Mutating a minibinder against a Pseudomonas SOS response-associated peptidase family protein

Target, the SOS response-associated peptidase family protein: MCECIAQLYSSDAYLHCLAHGAWPPELTGTQPLESVGPGGSRVCPDLRDHHHIIRPNHRLAAVMNRNGELCCQHVRWGWSPVWSMGTRPPLTHLPLEIVMRSKVFDRMRSTGRAVVAVDGWFDFSLDNTSTGAGRFTYKRPVGGEPTYLAALAQVSESPSGCNGLVLVTYGGGGALGPLQLLALDRDSAMRWLDPSLDWQQALELASRNSDADQNFETVAARQRFNVRR

Starting binder: SLDEKYYKYDEDGKPYYSNLTLRQQVELFKEDQKEFKEYLRKNGGKPPPGSPVADAKYIDPDDEEYFLTDEEFEDILQ

Predicted complex (target, then binder):
């Protein structure tokens, strides 16, 4: 599942893309932030770039709809339920059904709809579960546009101890395909941000976006890793 | 940093995600929720010091707006 995300551009640039459907003109005429490999292919961002590669429990840029206006907020990636006493890692991912149907998320569903604009994200995959060997893979849109990860966030002024954001997942049940992030195009992101989107509409939106894998490419990170158990 | 507590590291010092499986995380959360509810019952609905809601005057230990059901915990695993 998603281990970290890449936000290679400013929050203002992502907000512009979401609002207007295109990069700001100054970015389309400038050099890209990503490295370009031999033959012009784009390469995976460096996992050590902690300014642009965001891990759980760190702040990321999220876009929220506040009273009909899109705004960017920096929010902790990870939400803590009320029974957390600060001893556990926060929740970073939750299934769509939970976020749309559980009463625990009623308030966040009403006032905390968010999208996380990304250039891509990293997954870790084990090559062999008995040895723990594996690698990070990087997934990104082929056209270079951002994709928008569906999320819920709590950003209360009081109490603030639960504050944070969960990414929404979908799939993992035979006919639904493998478990994945709910990665949305611009139009679907705007629909997700509408607090009136209900469970049936969210299912339709998730099904529409689950068939979009041909719009993404996957690149292996340079380094392999061993997971010690 | 908190991220260092929750990442595993390879022999070259490169990070990868979390020591805990999803099932292990869910089981720990179920235990935590159970203990939190018991504390509320013993203390007239007053949350423990140090909780994210420590300054609330009353929380109903059966309030569905705060607490996941066993079915909901299992749905996270599915």
């Amino acid at each position: 599942m998603c281990e970290c995300i890449a936000q290679l551009y400013s929050s203002d640039a992502y907000l512009h893309c979401l609002a207007h459907g295109a990069w700001p003109p100054e970015l389309t005429g400038t050099q890209p932030l990503e490295s370009v490999g031999p033959g012009g292919s784009r390469v995976c961002p460096d996992l050590r770039d902690h300014h642009h590669i965001i891990r759980p429990n760190h702040r990321l840029a999220a876009v929220m709809n506040r009273n009909g206006e899109l705004c960017c907020q920096h929010v902790r990636w990870g939400w803590s339920p009320v029974w957390s006493m600060g001893t556990r890692p926060p929740l970073t991912h939750l299934p769509l059904e939970i976020v749309m149907r559980s009463k625990v998320f009623d308030r966040m569903r009403s006032t905390g709809r968010a999208v996380v604009a990304v250039d891509g994200w990293f997954d870790f995959s084990l090559d062999n579960t008995s040895t723990g060997a594996g690698r990070f893979t990087y997934k990104r849109p082929v056209g270079g546009e951002p994709t928008y990860l569906a999320a819920l966030a709590q950003v209360s002024e009081s109490p603030s101890g639960c504050n944070g954001l969960v990414l929404v997942t979908y799939g993992g049940g035979g006919a639904l395909g493998p478990l994945q992030l709910l990665a949305l195009d611009r139009d679907s992101a705007m629909r997700w941000l509408d607090p009136s989107l209900d469970w049936q509409q969210a299912l339709e939106l998730a099904s529409r976006n689950s068939d979009a894998d041909q719009n993404f490419e996957t690149v292996a990170a340079r380094q392999r890793f061993n997971v010690r158990r | 940093s908190l991220d260092e507590k929750y990442y595993k590291y390879d022999e070259d010092g490169k990070p990868y995600y979390s020591n805990l499986t999803l099932r292990q995380q869910v089981e720990l959360f179920k235990e935590d929720q159970k203990e939190f509810k018991e504390y509320l019952r013993k203390n007239g609905g007053k949350p423990p010091p140090g909780s994210p809601v420590a300054d609330a005057k009353y929380i109903d230990p059966d309030d569905e707006e705060y607490f996941l059901t066993d079915e909901e915990f299992e749905d996270i695993l599915q």

All structures and binding changes described here were computed predictions, not measurements.

1. The first step made the binder mutations K8->Q + Y17->Q + G50->W. Strand residue K8 had rested on target V227, loop residue Y17 had touched target E3 and P56 and hydrogen-bonded to T92, and loop residue G50 had grazed target M85. For this combination, predicted binding was steady. The binder shifted, Q8 had no lasting partner, Q17 made a backbone hydrogen bond with target R228, and W50 lay against M85. Gains may have offset losses, and the starting design remained the parent sequence, the one used for the next mutation.

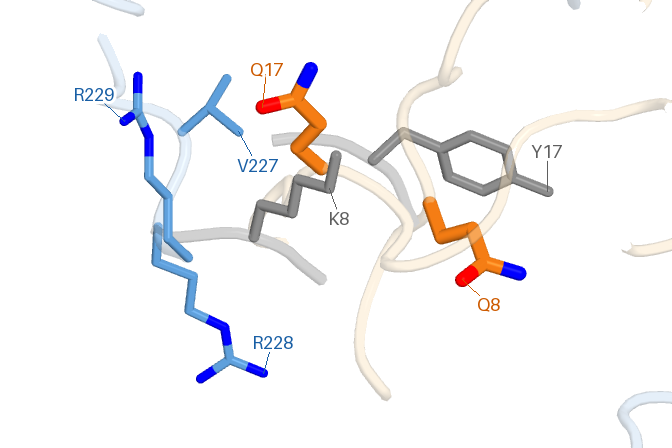
Y17->Q and K8->Q near target V227, R228 and R229, with the old binder overlaid on the new pose, old side chains gray, new ones orange and target residues blue. The close-ups each come from a single predicted structure, whose polar contacts are dashed; the description keeps to bonds found in a majority of the models.

2. K14->T changed a residue on the binder's second strand that had no stable target contact. In sum, predicted binding moved in neither direction. T14 met target F225, but this small contact apparently added little, and the mutation was dropped.

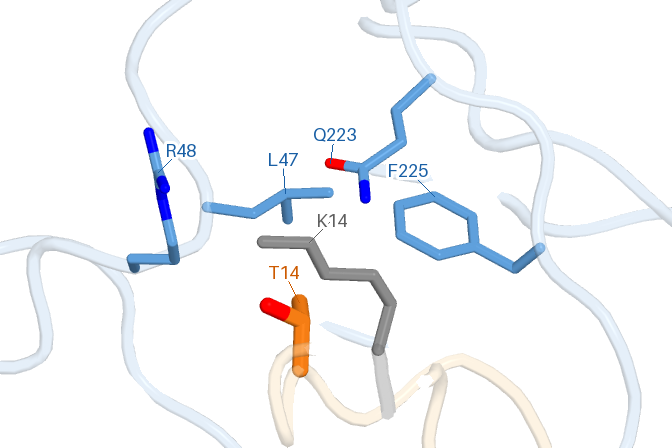
K14->T with target L47, R48, Q223 and F225.

3. K14->Y put an aromatic ring in place of the same unengaged lysine. In the prediction, the variant seemed to bind about as strongly as the parent sequence. Y14 leaned on target H50, and binder Q25 hydrogen-bonded to the backbone of target P89 and P90. These contacts did not explain the flat result, and K14 stayed.

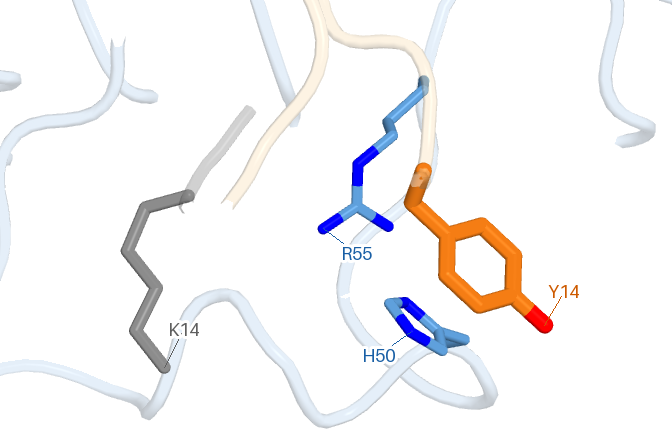
K14->Y near target H50 and R55, with the old binder overlaid on the new pose.

4. K14->V gave that free position a short, branched side chain. Once valine was in place, the binder was predicted to bind as before. V14 only brushed target R55, while the backbone bonds from binder Q25 reappeared. Valine generally suits strands but probably had too little reach here, and it was not kept.

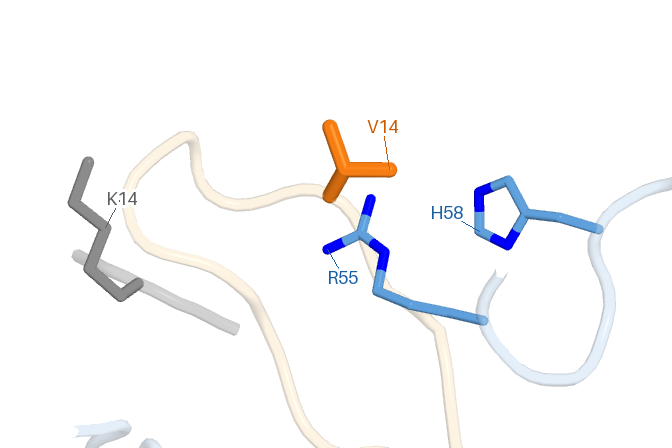
K14->V near target R55 and H58, with the old binder overlaid on the new pose.

5. Y16->I + E65->N + Y66->R altered the binder's second strand and a later loop. Y16 had lain against target F136 and F225, E65 near the similarly charged target D106, and Y66 against target V82. The modeled complex suggested far looser binding than for the parent sequence. The binder shifted, and none of the new residues held a contact. Losing both aromatic rings may have outweighed any relief of charge repulsion, though no single mutation could be blamed. All were discarded.

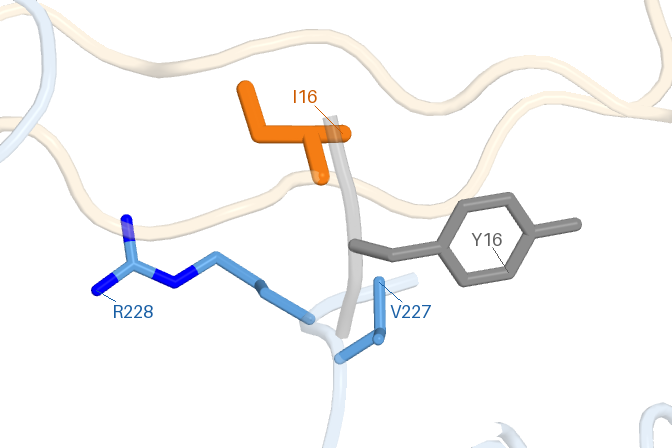
Y16->I near target V227 and R228, with the old binder overlaid on the new pose.

6. Next came G50->D, at the binder loop glycine that had grazed target M85. Relative to the parent sequence, predicted affinity was neither raised nor lowered. D50 merely skimmed target S84, M85 and G86, which offered no opposite charge and so probably little to gain. Glycine was retained.

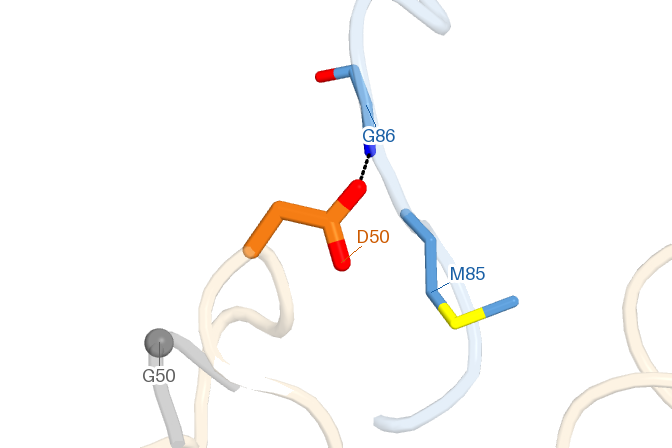
G50->D beside target M85 and G86.

7. F29->Y + E64->D + E65->L changed the binder's second helix and the following loop. F29 had touched target R88 and L91, E64 had formed a salt bridge with target K103, and E65 had sat near target D106. For this set, computed binding held steady. Although the binder shifted, Y29 kept both partners and added target W83, D64 preserved the salt bridge, and L65 reached K103. Lost contacts with target V227 and E3 may have canceled any benefit, and the parent sequence stood.

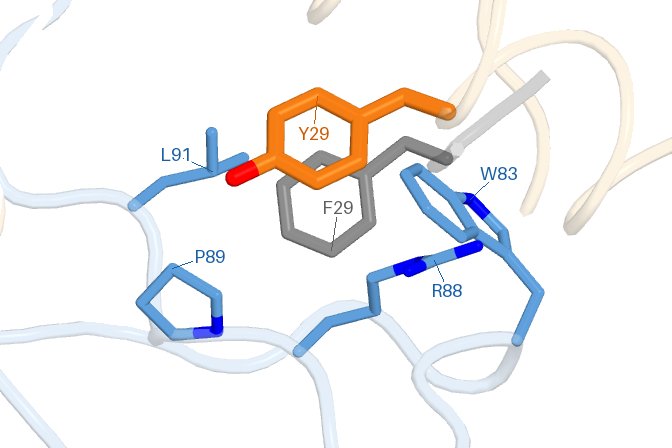
F29->Y among target W83, R88, P89 and L91.

8. K14->W placed the largest aromatic side chain where the binder's lysine had lacked a partner. Overall, predicted binding went neither up nor down. W14 settled against target H50 and R55, and binder P15 gained a backbone hydrogen bond to R55. With threonine, tyrosine and valine also neutral, this position appeared to matter little, and K14 remained.

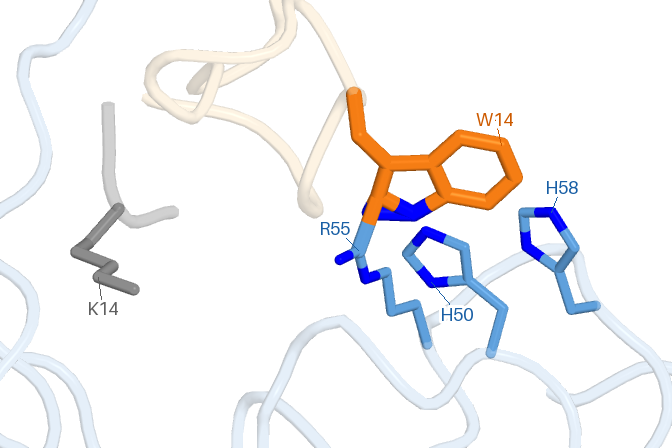
K14->W near target H50, R55 and H58, with the old binder overlaid on the new pose.

9. Q33->L replaced a glutamine in the binder's second helix that had rested on target W83. The modeled variant appeared to bind about as well as the parent sequence. L33 touched the same tryptophan, suggesting that glutamine already covered the ring adequately. The mutation was set aside.

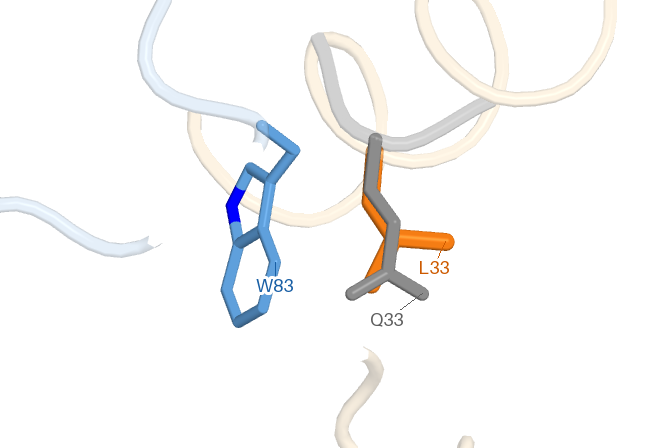
Q33->L beside target W83.

10. Y6->F removed the hydroxyl from a tyrosine in the binder's first helix that had contacted target P89. With phenylalanine installed, the binder was expected to hold the target as before. F6 only grazed target T87, R88 and P89, while binder K8, D10 and Y16 lost contacts with target V227, F225 and F136, respectively. Those strand contacts were perhaps dispensable. Y6 was kept.

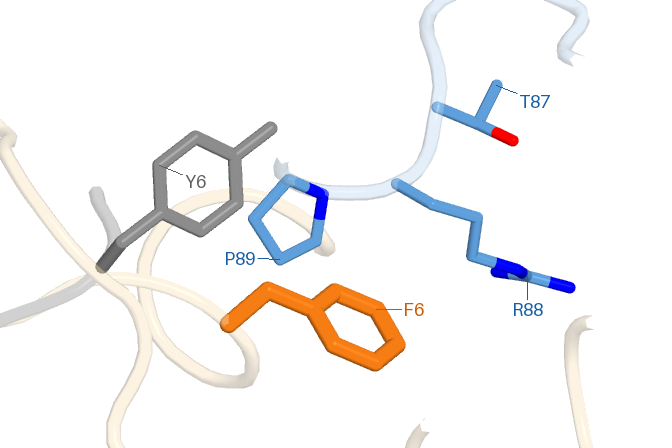
Y6->F near target T87, R88 and P89, with the old binder overlaid on the new pose.

11. P52->D + D63->S + Y66->D changed binder loop residues. P52 had touched target V82, G161 and C162, Y66 had touched V82, and D63 had no stable partner. The modeled complex suggested no change in binding. D52 retained G161 and C162, S63 stayed free, and D66 made a backbone hydrogen bond to target W83, possibly compensating for the lost packing on V82. The parent sequence was retained.

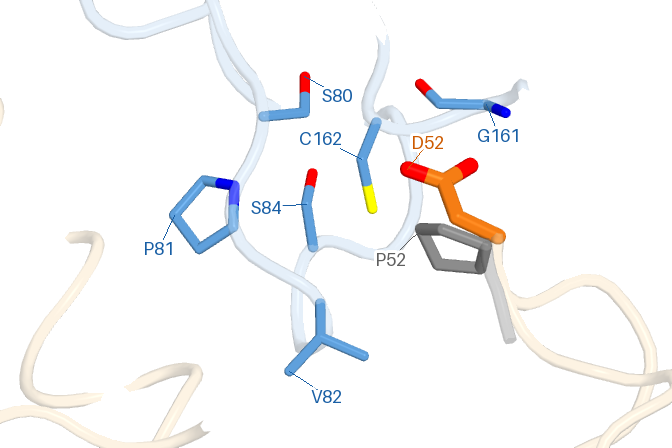
P52->D with target S80, P81, V82, S84, G161 and C162.

12. The next case was L68->I, at a binder loop residue that had lain against target W83 and V104. Relative to the parent sequence, predicted affinity was greatly raised. I68 kept both partners and added target S102. The binder also shifted: its Y16 left target F136 and hydrogen-bonded to target E3, while its Y17 left E3 and met target L91. Isoleucine branches closer to the backbone than leucine does, so its shape may have reseated the loop and, with it, the whole binder. This variant became the parent sequence.

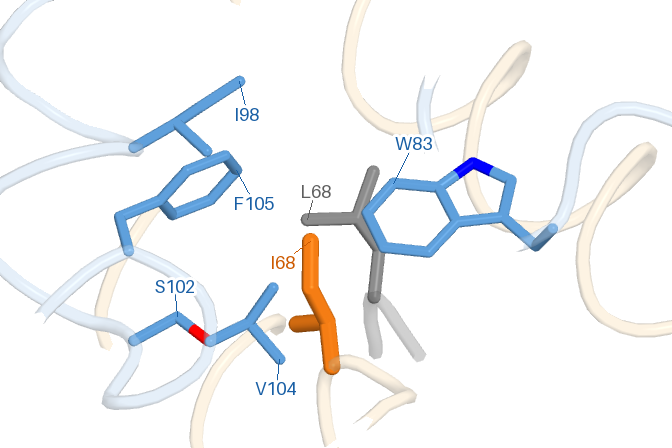
L68->I among target W83, I98, S102, V104 and F105.

13. Y7->R + D32->Q + E74->D involved a binder loop and the second and third helices. Y7 had touched target P89, D32 had formed a salt bridge with target R88, and E74 had no lasting contact. For this combination, predicted binding was higher. R7 still touched P89, Q32 lay against R88 and hydrogen-bonded to target W83, and D74 remained free. Binder D10 and P15 gained hydrogen bonds to target N57, as did binder E11 to target H58. The added polar contacts may have helped, but no mutation could be credited alone. All three entered the parent sequence.

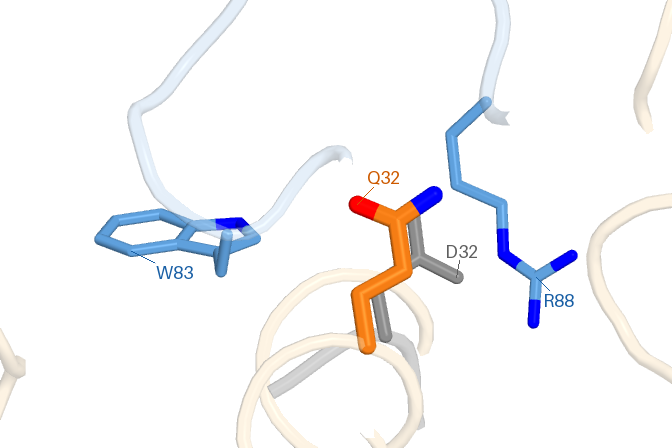
D32->Q beside target W83 and R88.

14. E64->D shortened a binder loop residue that by then only brushed target K103 and V104. In short, predicted binding did not move. D64 brushed the same pair, probably too lightly for its length to matter, and E64 stayed.

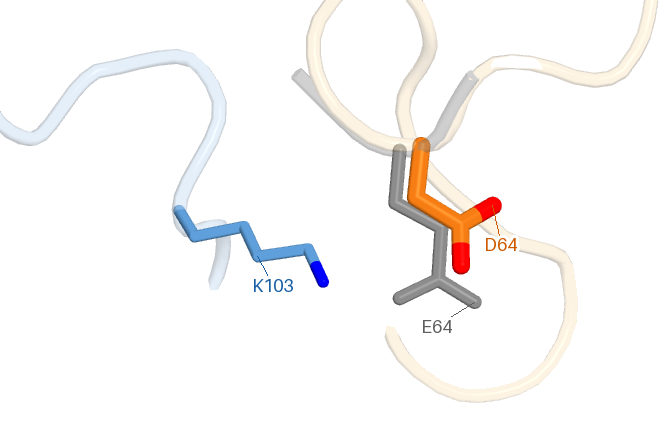
E64->D near target K103.

15. Q33->F + P52->K + Y66->I changed the binder's second helix and the long loop after it. Q33 had contacted target W83, P52 target M85, G161 and C162, and Y66 target V82. In the prediction, the variant seemed to bind far less strongly than the parent sequence. The binder sat differently, with F33 on target W83 and V104, K52 skimming target R107, E157 and S158, and I66 making a backbone hydrogen bond to target S102. Changes at all three positions had been tolerated earlier, so the cause may have been these particular side chains, their combination or the altered parent. The set was discarded.

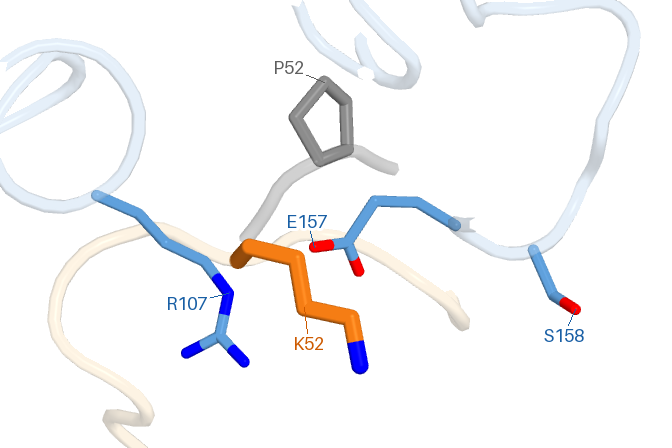
P52->K near target R107, E157 and S158, with the old binder overlaid on the new pose.

16. E11->Q neutralized a binder loop residue that had hydrogen-bonded to target H58. Once the mutation was made, modeled binding remained as before. Q11 only grazed target H50 and R55, and binder Q32 lost its hydrogen bond to target W83. Neither bond therefore seemed essential. The parent sequence kept E11.

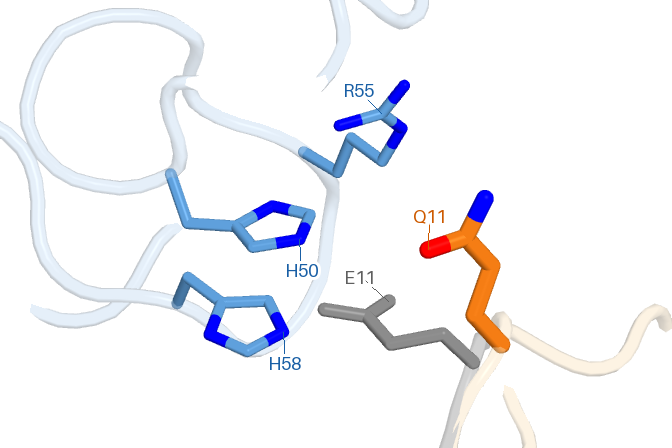
E11->Q with target H50, R55 and H58.

17. S51->G removed a small binder loop side chain that had rested on target M85. The modeled complex indicated unchanged binding. G51 lightly touched target M85 and G86, and the hydrogen bond from binder Q32 to target W83 vanished again. Binder F36, P48 and P52 may have covered M85 well enough without serine. The mutation was not carried forward.

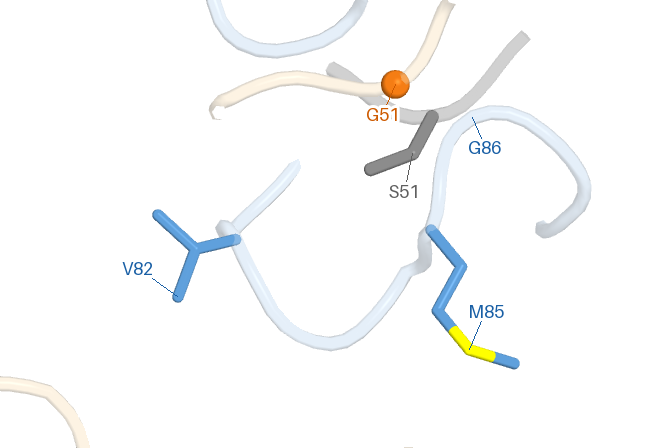
S51->G near target V82, M85 and G86.

The best design came from step 13. It carried Y7->R + D32->Q + L68->I + E74->D and was predicted to bind far better than the start, with a confidently modeled interface.

Final binder: SLDEKYRKYDEDGKPYYSNLTLRQQVELFKEQQKEFKEYLRKNGGKPPPGSPVADAKYIDPDDEEYFITDEEFDDILQ

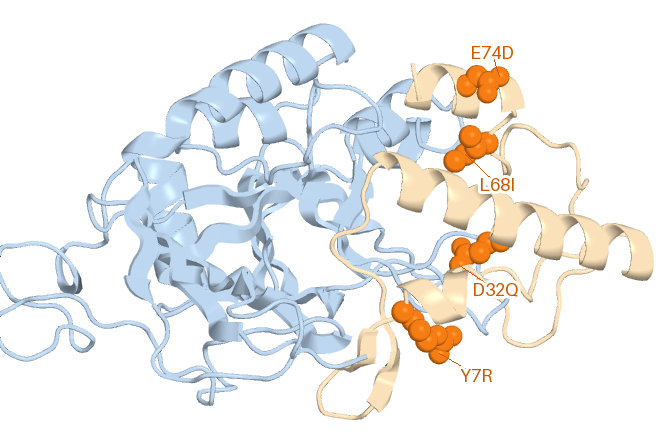
The final complex, with the target pale blue, the binder pale orange and side chains that differ from the start as orange spheres.

The predictions favored a binder that covered the target's nonpolar residues from V82 to F105 with well-fitted side chains. The clearest preference was for isoleucine over leucine at binder position 68, against target W83, S102, V104 and F105. Aromatic binder residues F29 and F36 also met W83, while binder L22 and I76 covered target I98. Of these four, only F29 was varied, so their roles were inferred mainly from the structure.

Polar contacts surrounded this core. Binder Y17 paired its backbone with target P90 and T92, binder D10 and P15 hydrogen-bonded to target N57, and the binder's acidic E35 and E72 engaged target R88 and S102, respectively. Neutral glutamine at binder position 32 was favored in company with R7 and D74, although its hydrogen bond to W83 appeared dispensable.

The predictions gave no reward for added bulk at binder position 14 or for the changes tried at 50, 51 and 64. They argued for caution with combined mutations that remove binder Y66 along with other packing residues. One such set was tolerated, but those that also replaced Y16, or both Q33 and P52, moved the binder and sharply weakened predicted binding.